Our target was the bifunctional chorismate mutase/prephenate dehydratase PheA, from Buchnera aphidicola subsp. Baizongia pistaciae: MTLKNALLAFRNAINILDKNLINLLAKRKQLSLNIAHTKVKNNYPVRDIEREQMLLKNLTILGEKHFLNKKYIESLFSIILEDSVLTQKKWIKKYNLNKYKLEKISFLGSFGSYSHLAAQKYAKKHSKILTDKIYKNFSDVITSVEQQQSTYAILPIENQSSGLIIEVYKLLQKTPLFIIGNIYIHANHCLLAKKYTPILKIQKIYSHIQPFKQCSKFISLFPNWKLSNTTSTSEAIQHVAKENDNTIAALGNESYGELNKLEVIAKNISNKRNNITQFIILAQKKTYITNKKTHLKTIILISKKNENCEKIIRNILHKNKITLLKLKYYVTSKVLLEKIFFIEIENIYCIKHILKQFTIEIKCIKILGCF

Our starting binder was a nanobody of 121 residues, numbered sequentially along the chain: QVQLVESGGGVVQPGRSLRLSCAASGFTFQDYSMGWYRQAPGKQRELVASIRMEGDFTDYAFSVKGRFTISRDNSKNTMYLQMNSLKPEDTAVYYCARGYSMGDEYMFDVWGQGTQVTVSS

Predicted starting complex, target first:
């Protein structure tokens, strides 16, 4: 064998080995996609630093047994691991985008309303991309999920200033849907105007009646302001955004103001109290509950004709060492002294035992949700 | 069928009073917030007053506060607007509306046909 022919034979052998190396890298990349699928199902993070470090350690030990330099193996597999992480991230992003096209959230309100903000907050909290569906009444919002036209509904149940939203509680008695979460929205009213609008140049303020009432102390600092009522805060924001006028402003939420390219001139301008609206999320399917959560919430509806129901409820919870987070009721009949109780409790692990005690002592009970 | 019917409109001199009524049918009146809107010629419809389902919470537009009083009688399925010290600026068609409190706003889904109020000398 000539020296030239021996070199050609070695180069051909290397080419065969390189093809095999590429095939193994491709197979490893396919396994990374299977891992991404598993991570989505179990909500695991993509990057696991401890796992990656242990793998590199084991691979360098294996490489040294085969006379391969430690630094060489570390560099090589660091590149392979980073590609694996990028591959998994890209796959999960595509999976979430496809899910967005199939899932809708229904609410009563308008674009830019606090119901819309609550829907956005829910989507962000749960890493979802949801399509908004707006309805004109609460019944249609709930029906849209019952008929599988939408995946979720979000509804207000209580506002700290105005109290319970009884129509929603009445619908909760009738619907087979489950409460799968809560969202709290603070009335964070802001003074919003076009960029570079000095507060002293402002002459006219647009908003709904309620924000004007809730910001009255701040407004009193500017007695020359003319107040103009709109049908909603989102209408006020849109009006100011459309006009080429540095003498007008709106009261409304910061997020919708920023979406319409308005500047926050002042914030935290509400009077003494936080005005919080509690929203619930309804769905057809129950929340998956794991033993990893220590503080789960259960919402229970109890209907009772007897005046002692509240005492019985409190006694049952006390005996079972269950934290009462909220107890609310409304009167269905003043003549018959009928009440419907809505109870929020912490501690899911005792729920079957508690249900048996409630059923013995209080015969009309419905679990609305656990999450 | 859900219906709201306004009555009590008319022509009056400035400084006089009128009382509007809104008769509701086809739904459980006591379960809803209610409101009065008005629309002057060539102007947009505006919220005048609103009242929560038990009558325990009311709101008024600045232009009518202290002069107008909203009330409701859940036993008669009727809402009222007492309008005192009427001004020419109060001239409008007044609409009854059924709605929901949403904390910082009201959303209204059913409207009446309206009743004309004219304040002129």
């Amino acid at each position: 064998m000539t020296l030239k022919n021996a070199l050609l034979a070695f180069r051909n052998a290397i080419n065969i080995l390189d093809k095999n190396l590429i095939n193994l890298l491709a197979k490893r990349k396919q396994l990374s996609l299977n891992i991404a699928h598993t991570k989505v199902k179990n909500n695991y993070p993509v990057r696991d630093i401890e796992r990656e470090q242990m793998l590199l350690k084991n691979l360098t030990i294996l490489g040294e047994k085969h006379f391969l330099n430690k630094k060489y193996i570390e560099s090589l597999f660091s590149i392979i691991l980073e590609d694996s992480v990028l591959t998994q991230k890209k796959w999960i992003k595509k999976y979430n985008l496809n899910k967005y096209k199939l899932e809708k959230i229904s609410f009563l309100g308008s674009f830019g309303s606090y119901s819309h903000l609550a829907a956005q907050k829910y989507a962000k909290k749960h890493s979802k991309i949801l399509t908004d569906k707006i309805y004109k009444n609460f019944s249609d919002v709930i029906t849209s999920v019952e008929q599988q036209q939408s995946t979720y509904a979000i509804l207000p149940i209580e506002n700290q200033s105005s109290g319970l939203i009884i129509e929603v509680y009445k619908l909760l008695q009738k619907t087979p849907l489950f409460i799968i979460g809560n969202i709290y929205i603070h009335a964070n009213h802001c003074l919003l105007a076009k960029k570079y609008t000095p507060i002293l140049k402002i002459q006219k303020i647009y908003s709904h009646i309620q924000p004007f009432k809730q910001c009255s102390k701040f407004i009193s600092l500017f007695p020359n302001w003319k107040l103009s009522n709109t049908t909603s805060t989102s209408e006020a924001i849109q009006h100011v955004a459309k006009e080429n006028d540095n003498t007008i402003a709106a009261l409304g939420n910061e997020s919708y103001g920023e979406l319409n390219k308005l500047e926050v001139i002042a914030k935290n301008i509400s009077n003494k109290r936080n005005n919080i609206t509690q929203f619930i999320i309804l769905a057809q399917k129950k929340t998956y509950i794991t033993n990893k959560k220590t503080h789960l919430k259960t919402i229970i509806l109890i209907s009772k004709k007897n005046e002692n129901c509240e005492k019985i409820i409190r006694n049952i919870l006390h005996k079972n060492k269950i934290t009462l987070l909220k107890l609310k009721y409304y009167v269905t009949s003043k003549v018959l002294l009928e009440k419907i109780f809505f109870i929020e409790i912490e501690n899911i692990y005792c729920i079957k035992h508690i249900l048996k005690q409630f059923t013995i002592e209080i015969k009309c009970i419905k679990i609305l949700g656990c999450f | 069928q859900v219906q709201l019917v306004e009555s009590g409109g008319g022509v009056v001199q400035p400084g006089r009073s009128l009382r509007l009524s809104c008769a509701a049918s086809g739904f459980t009146f006591q379960d809803y917030s209610m409101g009065w809107y008005r629309q002057a010629p060539g102007k947009q419809r505006e919220l005048v007053a609103s009242i929560r389902m038990e009558g325990d919470f009311t709101d008024y537009a600045f232009s009518v506060k202290g002069r107008f009083t909203i009330s409701r009688d859940n036993s008669k399925n009727t809402m009222y607007l007492q309008m005192n010290s009427l001004k020419p600026e109060d001239t409008a068609v007044y609409y009854c509306a059924r709605g929901y409190s949403m904390g910082d706003e009201y959303m209204f889904d059913v409207w009446g046909q309206g009743t004309q109020v004219t304040v002129s000398s």

Let's get our bearings at the site. The binder's CDR3 laid Tyr100 and Met102 on a hydrophobic patch formed by the target's Leu108, Phe138 and Pro156. CDR1 and CDR2 met the target's stretch from Ser162 to Lys170, while CDR2 and the framework reached the region around its Ile209. Every structure and outcome here came from computational prediction, and none was measured at the bench. Each mutant was made from, and compared with, the best design so far, which I'll call the baseline.

## Mutant 1: M102N

The binder's Met102 rested on the target's Leu108, Phe138 and Pro156. With a small, polar asparagine in its place, the design ranked about the same, and the baseline stood. Of those partners, asparagine kept only Pro156, which suggests that methionine had been getting little out of the patch.

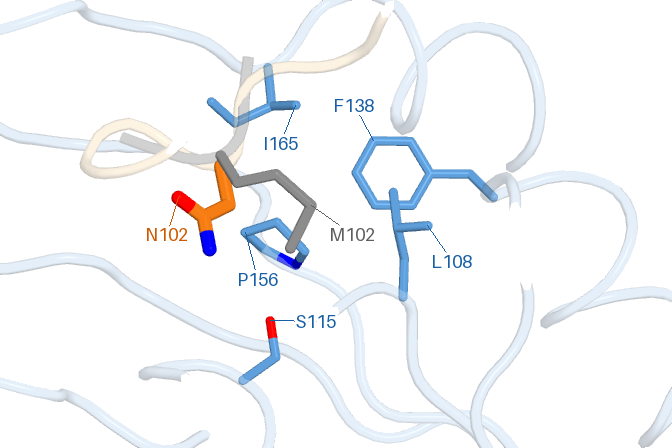
M102N near the target's Leu108, Phe138 and Pro156, with the old side chain in gray, the new one in orange and target residues in blue. Dashes in these pictures mark polar contacts in a single prediction; the description keeps to bonds found in a majority of the models.

## Mutant 2: M102F

Next, the same methionine on the same patch became an aromatic phenylalanine. The ranking hardly moved, so methionine stayed. The ring touched the target's Phe138 and Pro156 and reached Ile165, but gave up Leu108, perhaps an even trade.

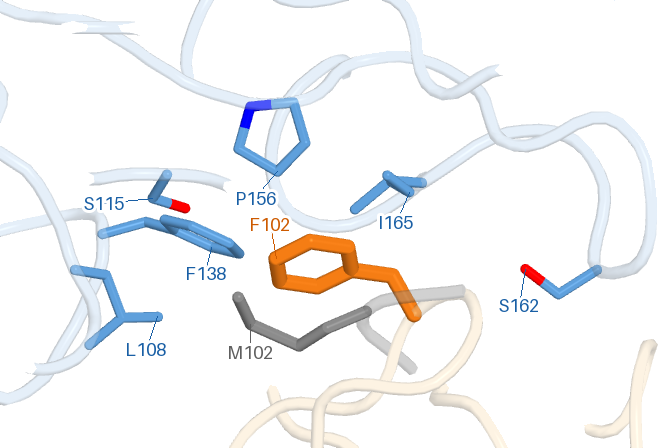
M102F among the target's Leu108, Phe138, Pro156 and Ile165.

## Mutant 3: D59N

In CDR2, Asp59 lay against the target's Ile209, hydrogen-bonded to Gln210 and formed a salt bridge with Lys213. Asparagine kept the shape and removed the charge. This was a poorer predicted binder, and it was dropped. The charge may have helped anchor this particular baseline, but the mutant could not be placed reliably on the target, so we had no new contacts to check.

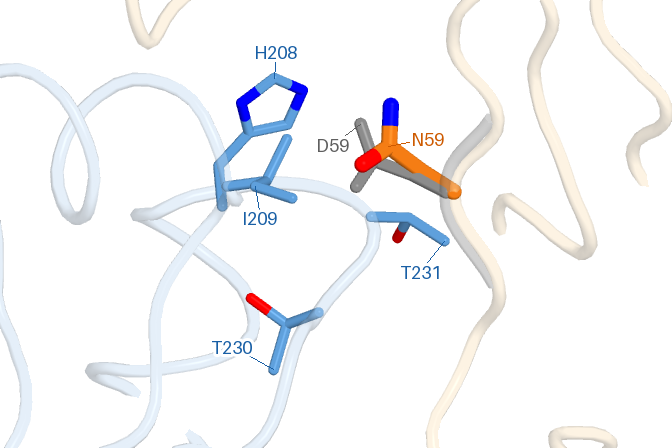
D59N near the target's His208 and Ile209, with the old binder laid onto the new pose.

## Mutant 4: M102W

Back on the target's Leu108, Phe138 and Pro156, the binder's Met102 became tryptophan. The mutant ranked slightly better and became the baseline. Tryptophan held all of methionine's partners and added the target's Ile165. Its larger ring probably spanned a patch that asparagine and phenylalanine covered only in part, though the reward was small.

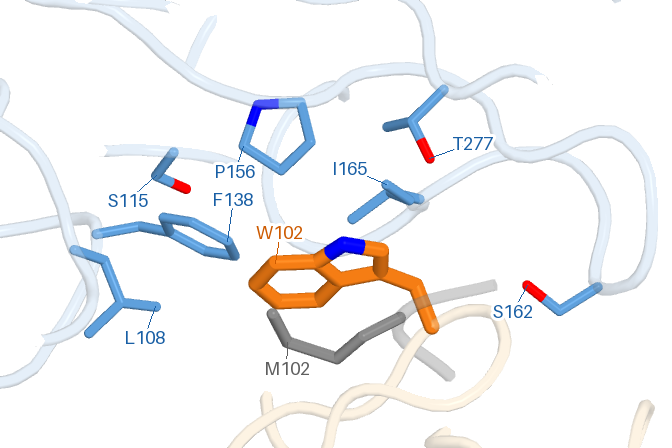
M102W with the target's Leu108, Phe138, Pro156 and Ile165.

## Mutant 5: E105V

In this baseline, Glu105 of CDR3 leaned on the target's Tyr114 and hydrogen-bonded to its backbone. Changing it to valine gave a far poorer predicted binder, and glutamate was retained. No trustworthy pose emerged to explain why. One guess is that a short, beta-branched side chain suited the loop badly and offered nothing in exchange for the lost contacts.

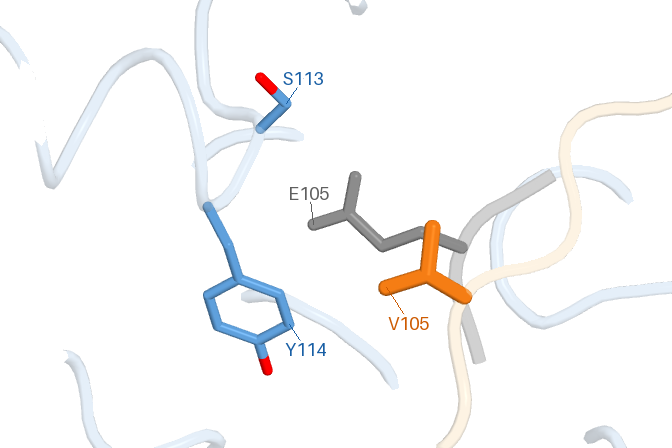
E105V beside the target's Ser113 and Tyr114.

## Mutant 6: M53K

Met53, in CDR2, sat against the target's Ile166, Glu167 and Lys170, so a lysine here would face both an acid and a base. It ranked worse and was set aside. The binder shifted, its Lys53 hydrogen-bonded to the backbone of the target's Leu164, and its Ser33 lost a hydrogen bond to the target's Glu167. A long, positive side chain may have been hard to accommodate next to the target's Lys170.

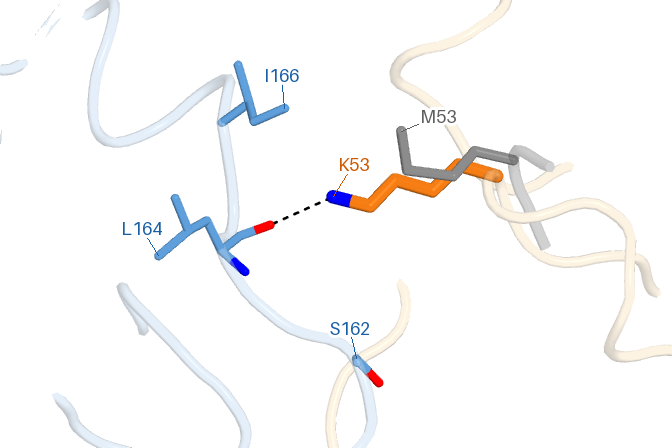
M53K near the target's Ser162, Leu164 and Ile166, with the old binder superimposed on the new pose.

## Mutant 7: M53S

What about a small, polar serine against that same Ile166, Glu167 and Lys170 of the target? This mutant ranked far better, and M53S joined M102W in the baseline. Ser53 nestled against the target's Glu167 and hydrogen-bonded to it through its own backbone. Now notice the neighbors: the binder's Gln30 and Glu54 reached the target's Lys170, and its Asp56 met the target's Ile166. The likely lesson is that a short side chain let both loops settle onto this helix, where methionine and lysine took up too much room.

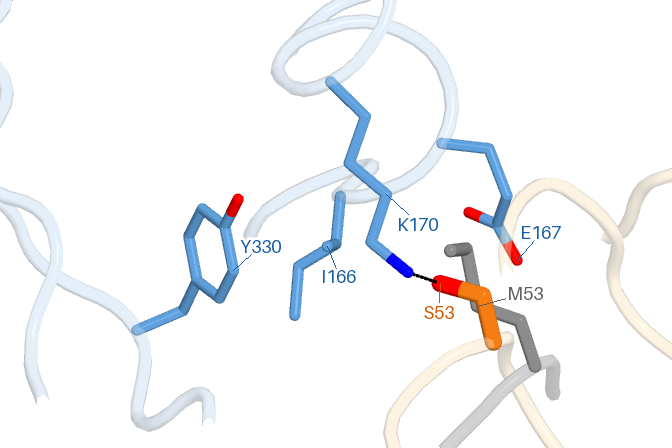
M53S with the target's Ile166, Glu167 and Lys170.

## Mutant 8: E105L/M107V

Two CDR3 residues changed together: Glu105, which contacted the target's Tyr114, and Met107, which lay on its Leu108 and Gly109. The result was roughly a tie, and neither mutation was kept. Leucine found the target's Leu108 and Phe138, while valine touched Leu108 and Lys136. So the binder's Glu105 was replaceable, at least in this pair. Leucine may have compensated by reaching the hydrophobic patch, something the shorter valine of E105V perhaps could not do.

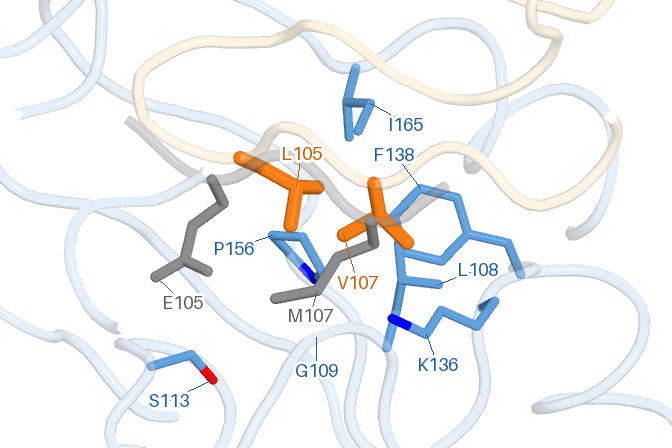
E105L/M107V near the target's Leu108, Gly109, Lys136 and Phe138.

## Mutant 9: D31K/D56M

Asp31 in CDR1 formed a salt bridge with the target's Lys174, and Asp56 in CDR2 touched its Ile166. Reversing the first charge and removing the second produced a far poorer predicted binder, which went no further. In a shifted pose, the binder's Lys31 paired with the target's Asp140, and its Met56 only grazed the target's Lys334. Hydrogen bonds to the target's Ser162, Glu167 and Lys170 disappeared. I suspect repulsion from the target's lysines, but neither mutation was tested alone.

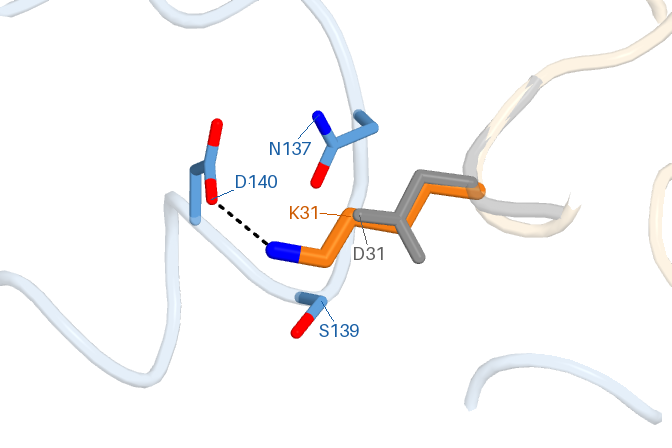
D31K near the target's Asn137, Ser139 and Asp140, with the old binder laid onto the new pose.

## Mutant 10: M107L

The binder's Met107, on the target's Leu108 and Gly109, became leucine. That made no real difference to the ranking, and the baseline held. Leucine touched the same residues, as you might expect from a hydrophobic side chain of similar size.

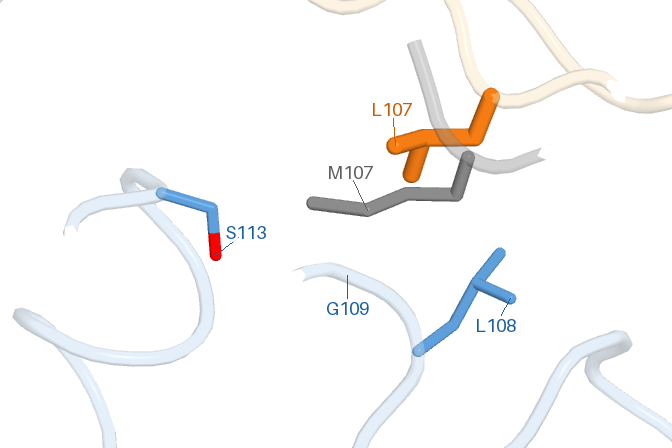
M107L beside the target's Leu108, Gly109 and Ser113.

## Mutant 11: Q30D/M107W

Gln30 in CDR1 hydrogen-bonded through its backbone to the target's Lys170, while Met107 in CDR3 still covered the target's Leu108 and Gly109. With aspartate and tryptophan in their places, the design was a better predicted binder, and both mutations were carried forward.

Asp30 kept the backbone bond and added a salt bridge to the target's Lys334. Trp107 extended methionine's footprint to the target's Ser110, Ser113 and Gln210, although the binder's Trp102 let go of the target's Leu108. The new charge pair, the broader ring or both could have been responsible.

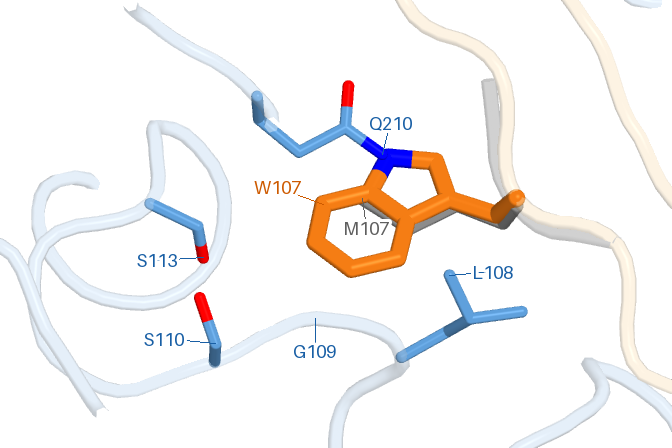
M107W with the target's Leu108, Gly109, Ser110, Ser113 and Gln210, the old binder overlaid on the new pose.

## Mutant 12: D59W

By now, the binder's Asp59 had no consistent partner on the target. A tryptophan there ranked about level with the baseline and was not adopted. It did lie against the target's His208 and Ile209, but small contacts were lost elsewhere. Recall the cost of D59N: the aspartate apparently mattered less once it was no longer engaged.

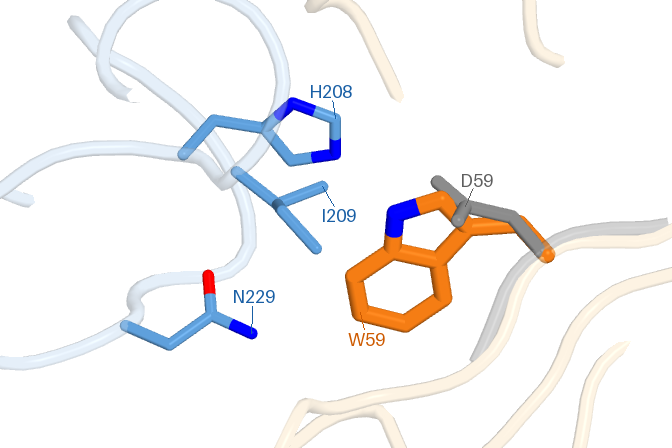
D59W near the target's His208, Ile209 and Asn229, with the old binder laid onto the new pose.

## Mutant 13: F57S

Phe57 in CDR2 rested on the target's Ser162. Trimming it to serine left the ranking essentially unchanged, and phenylalanine remained. Serine made no lasting contact, so the ring's hold on that small, polar residue had probably been worth little.

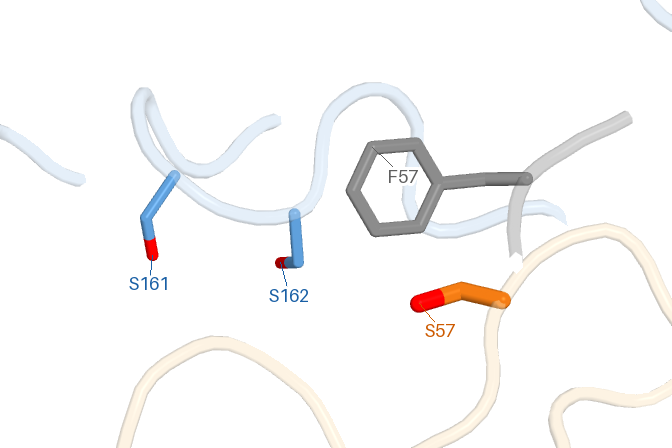
F57S beside the target's Ser161 and Ser162.

## Mutant 14: Y32V/D104Y

Tyr32 in CDR1 just brushed the target's Glu167, and Asp104 in CDR3 lay against its Gln214. The double mutant ranked on a par with the baseline and did not replace it. Val32 stayed just as marginal, while Tyr104 spread over the target's Ser161, Gln210 and Gln214. Any gain may have been offset as the binder's Tyr100 lost its hydrogen bond to the backbone of the target's Phe138.

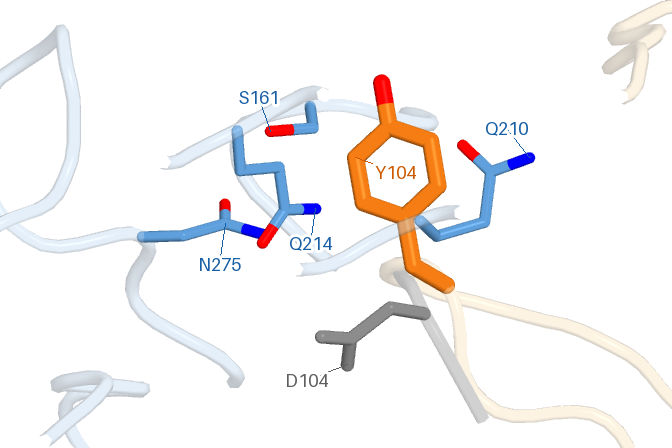
D104Y near the target's Ser161, Gln210 and Gln214, with the old binder superimposed on the new pose.

## What this target wanted

The best design carried Q30D/M53S/M102W/M107W and ranked far better than the start, with a confidently predicted interface: QVQLVESGGGVVQPGRSLRLSCAASGFTFDDYSMGWYRQAPGKQRELVASIRSEGDFTDYAFSVKGRFTISRDNSKNTMYLQMNSLKPEDTAVYYCARGYSWGDEYWFDVWGQGTQVTVSS

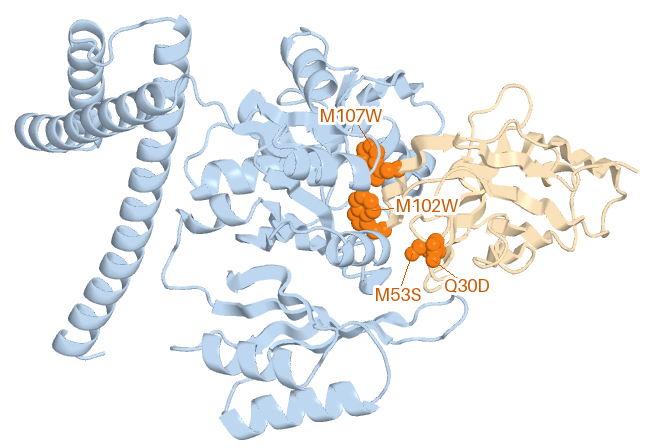
The whole final complex, with the target in pale blue, the binder in pale orange and side chains that differ from the start as orange spheres.

So what should you take home? The predictions favored a close, polar fit around the target's Glu167, held by the binder's Ser33, Arg52 and Ser53. A small residue at binder position 53 gave the largest gain. Around it they favored acids, with the binder's Asp30, Asp31 and Glu54 pairing with the target's Lys334, Lys174 and Lys170, respectively.

In CDR3, they favored broad aromatic rings: Tyr100 and Trp102 on the target's Phe138 patch, and Trp107 across its Leu108 to Ser113 segment. Remember that the edge for Trp102 was slight, and that Trp107 was tested only alongside Asp30. Extra bulk at binder positions 59 and 104 brought no net benefit in the mutants tried, and the ring at 57 was dispensable.

They argued against a long, positive side chain at binder position 53, valine at 105, the D31K/D56M pair, and neutralizing Asp59 while it still held a salt bridge.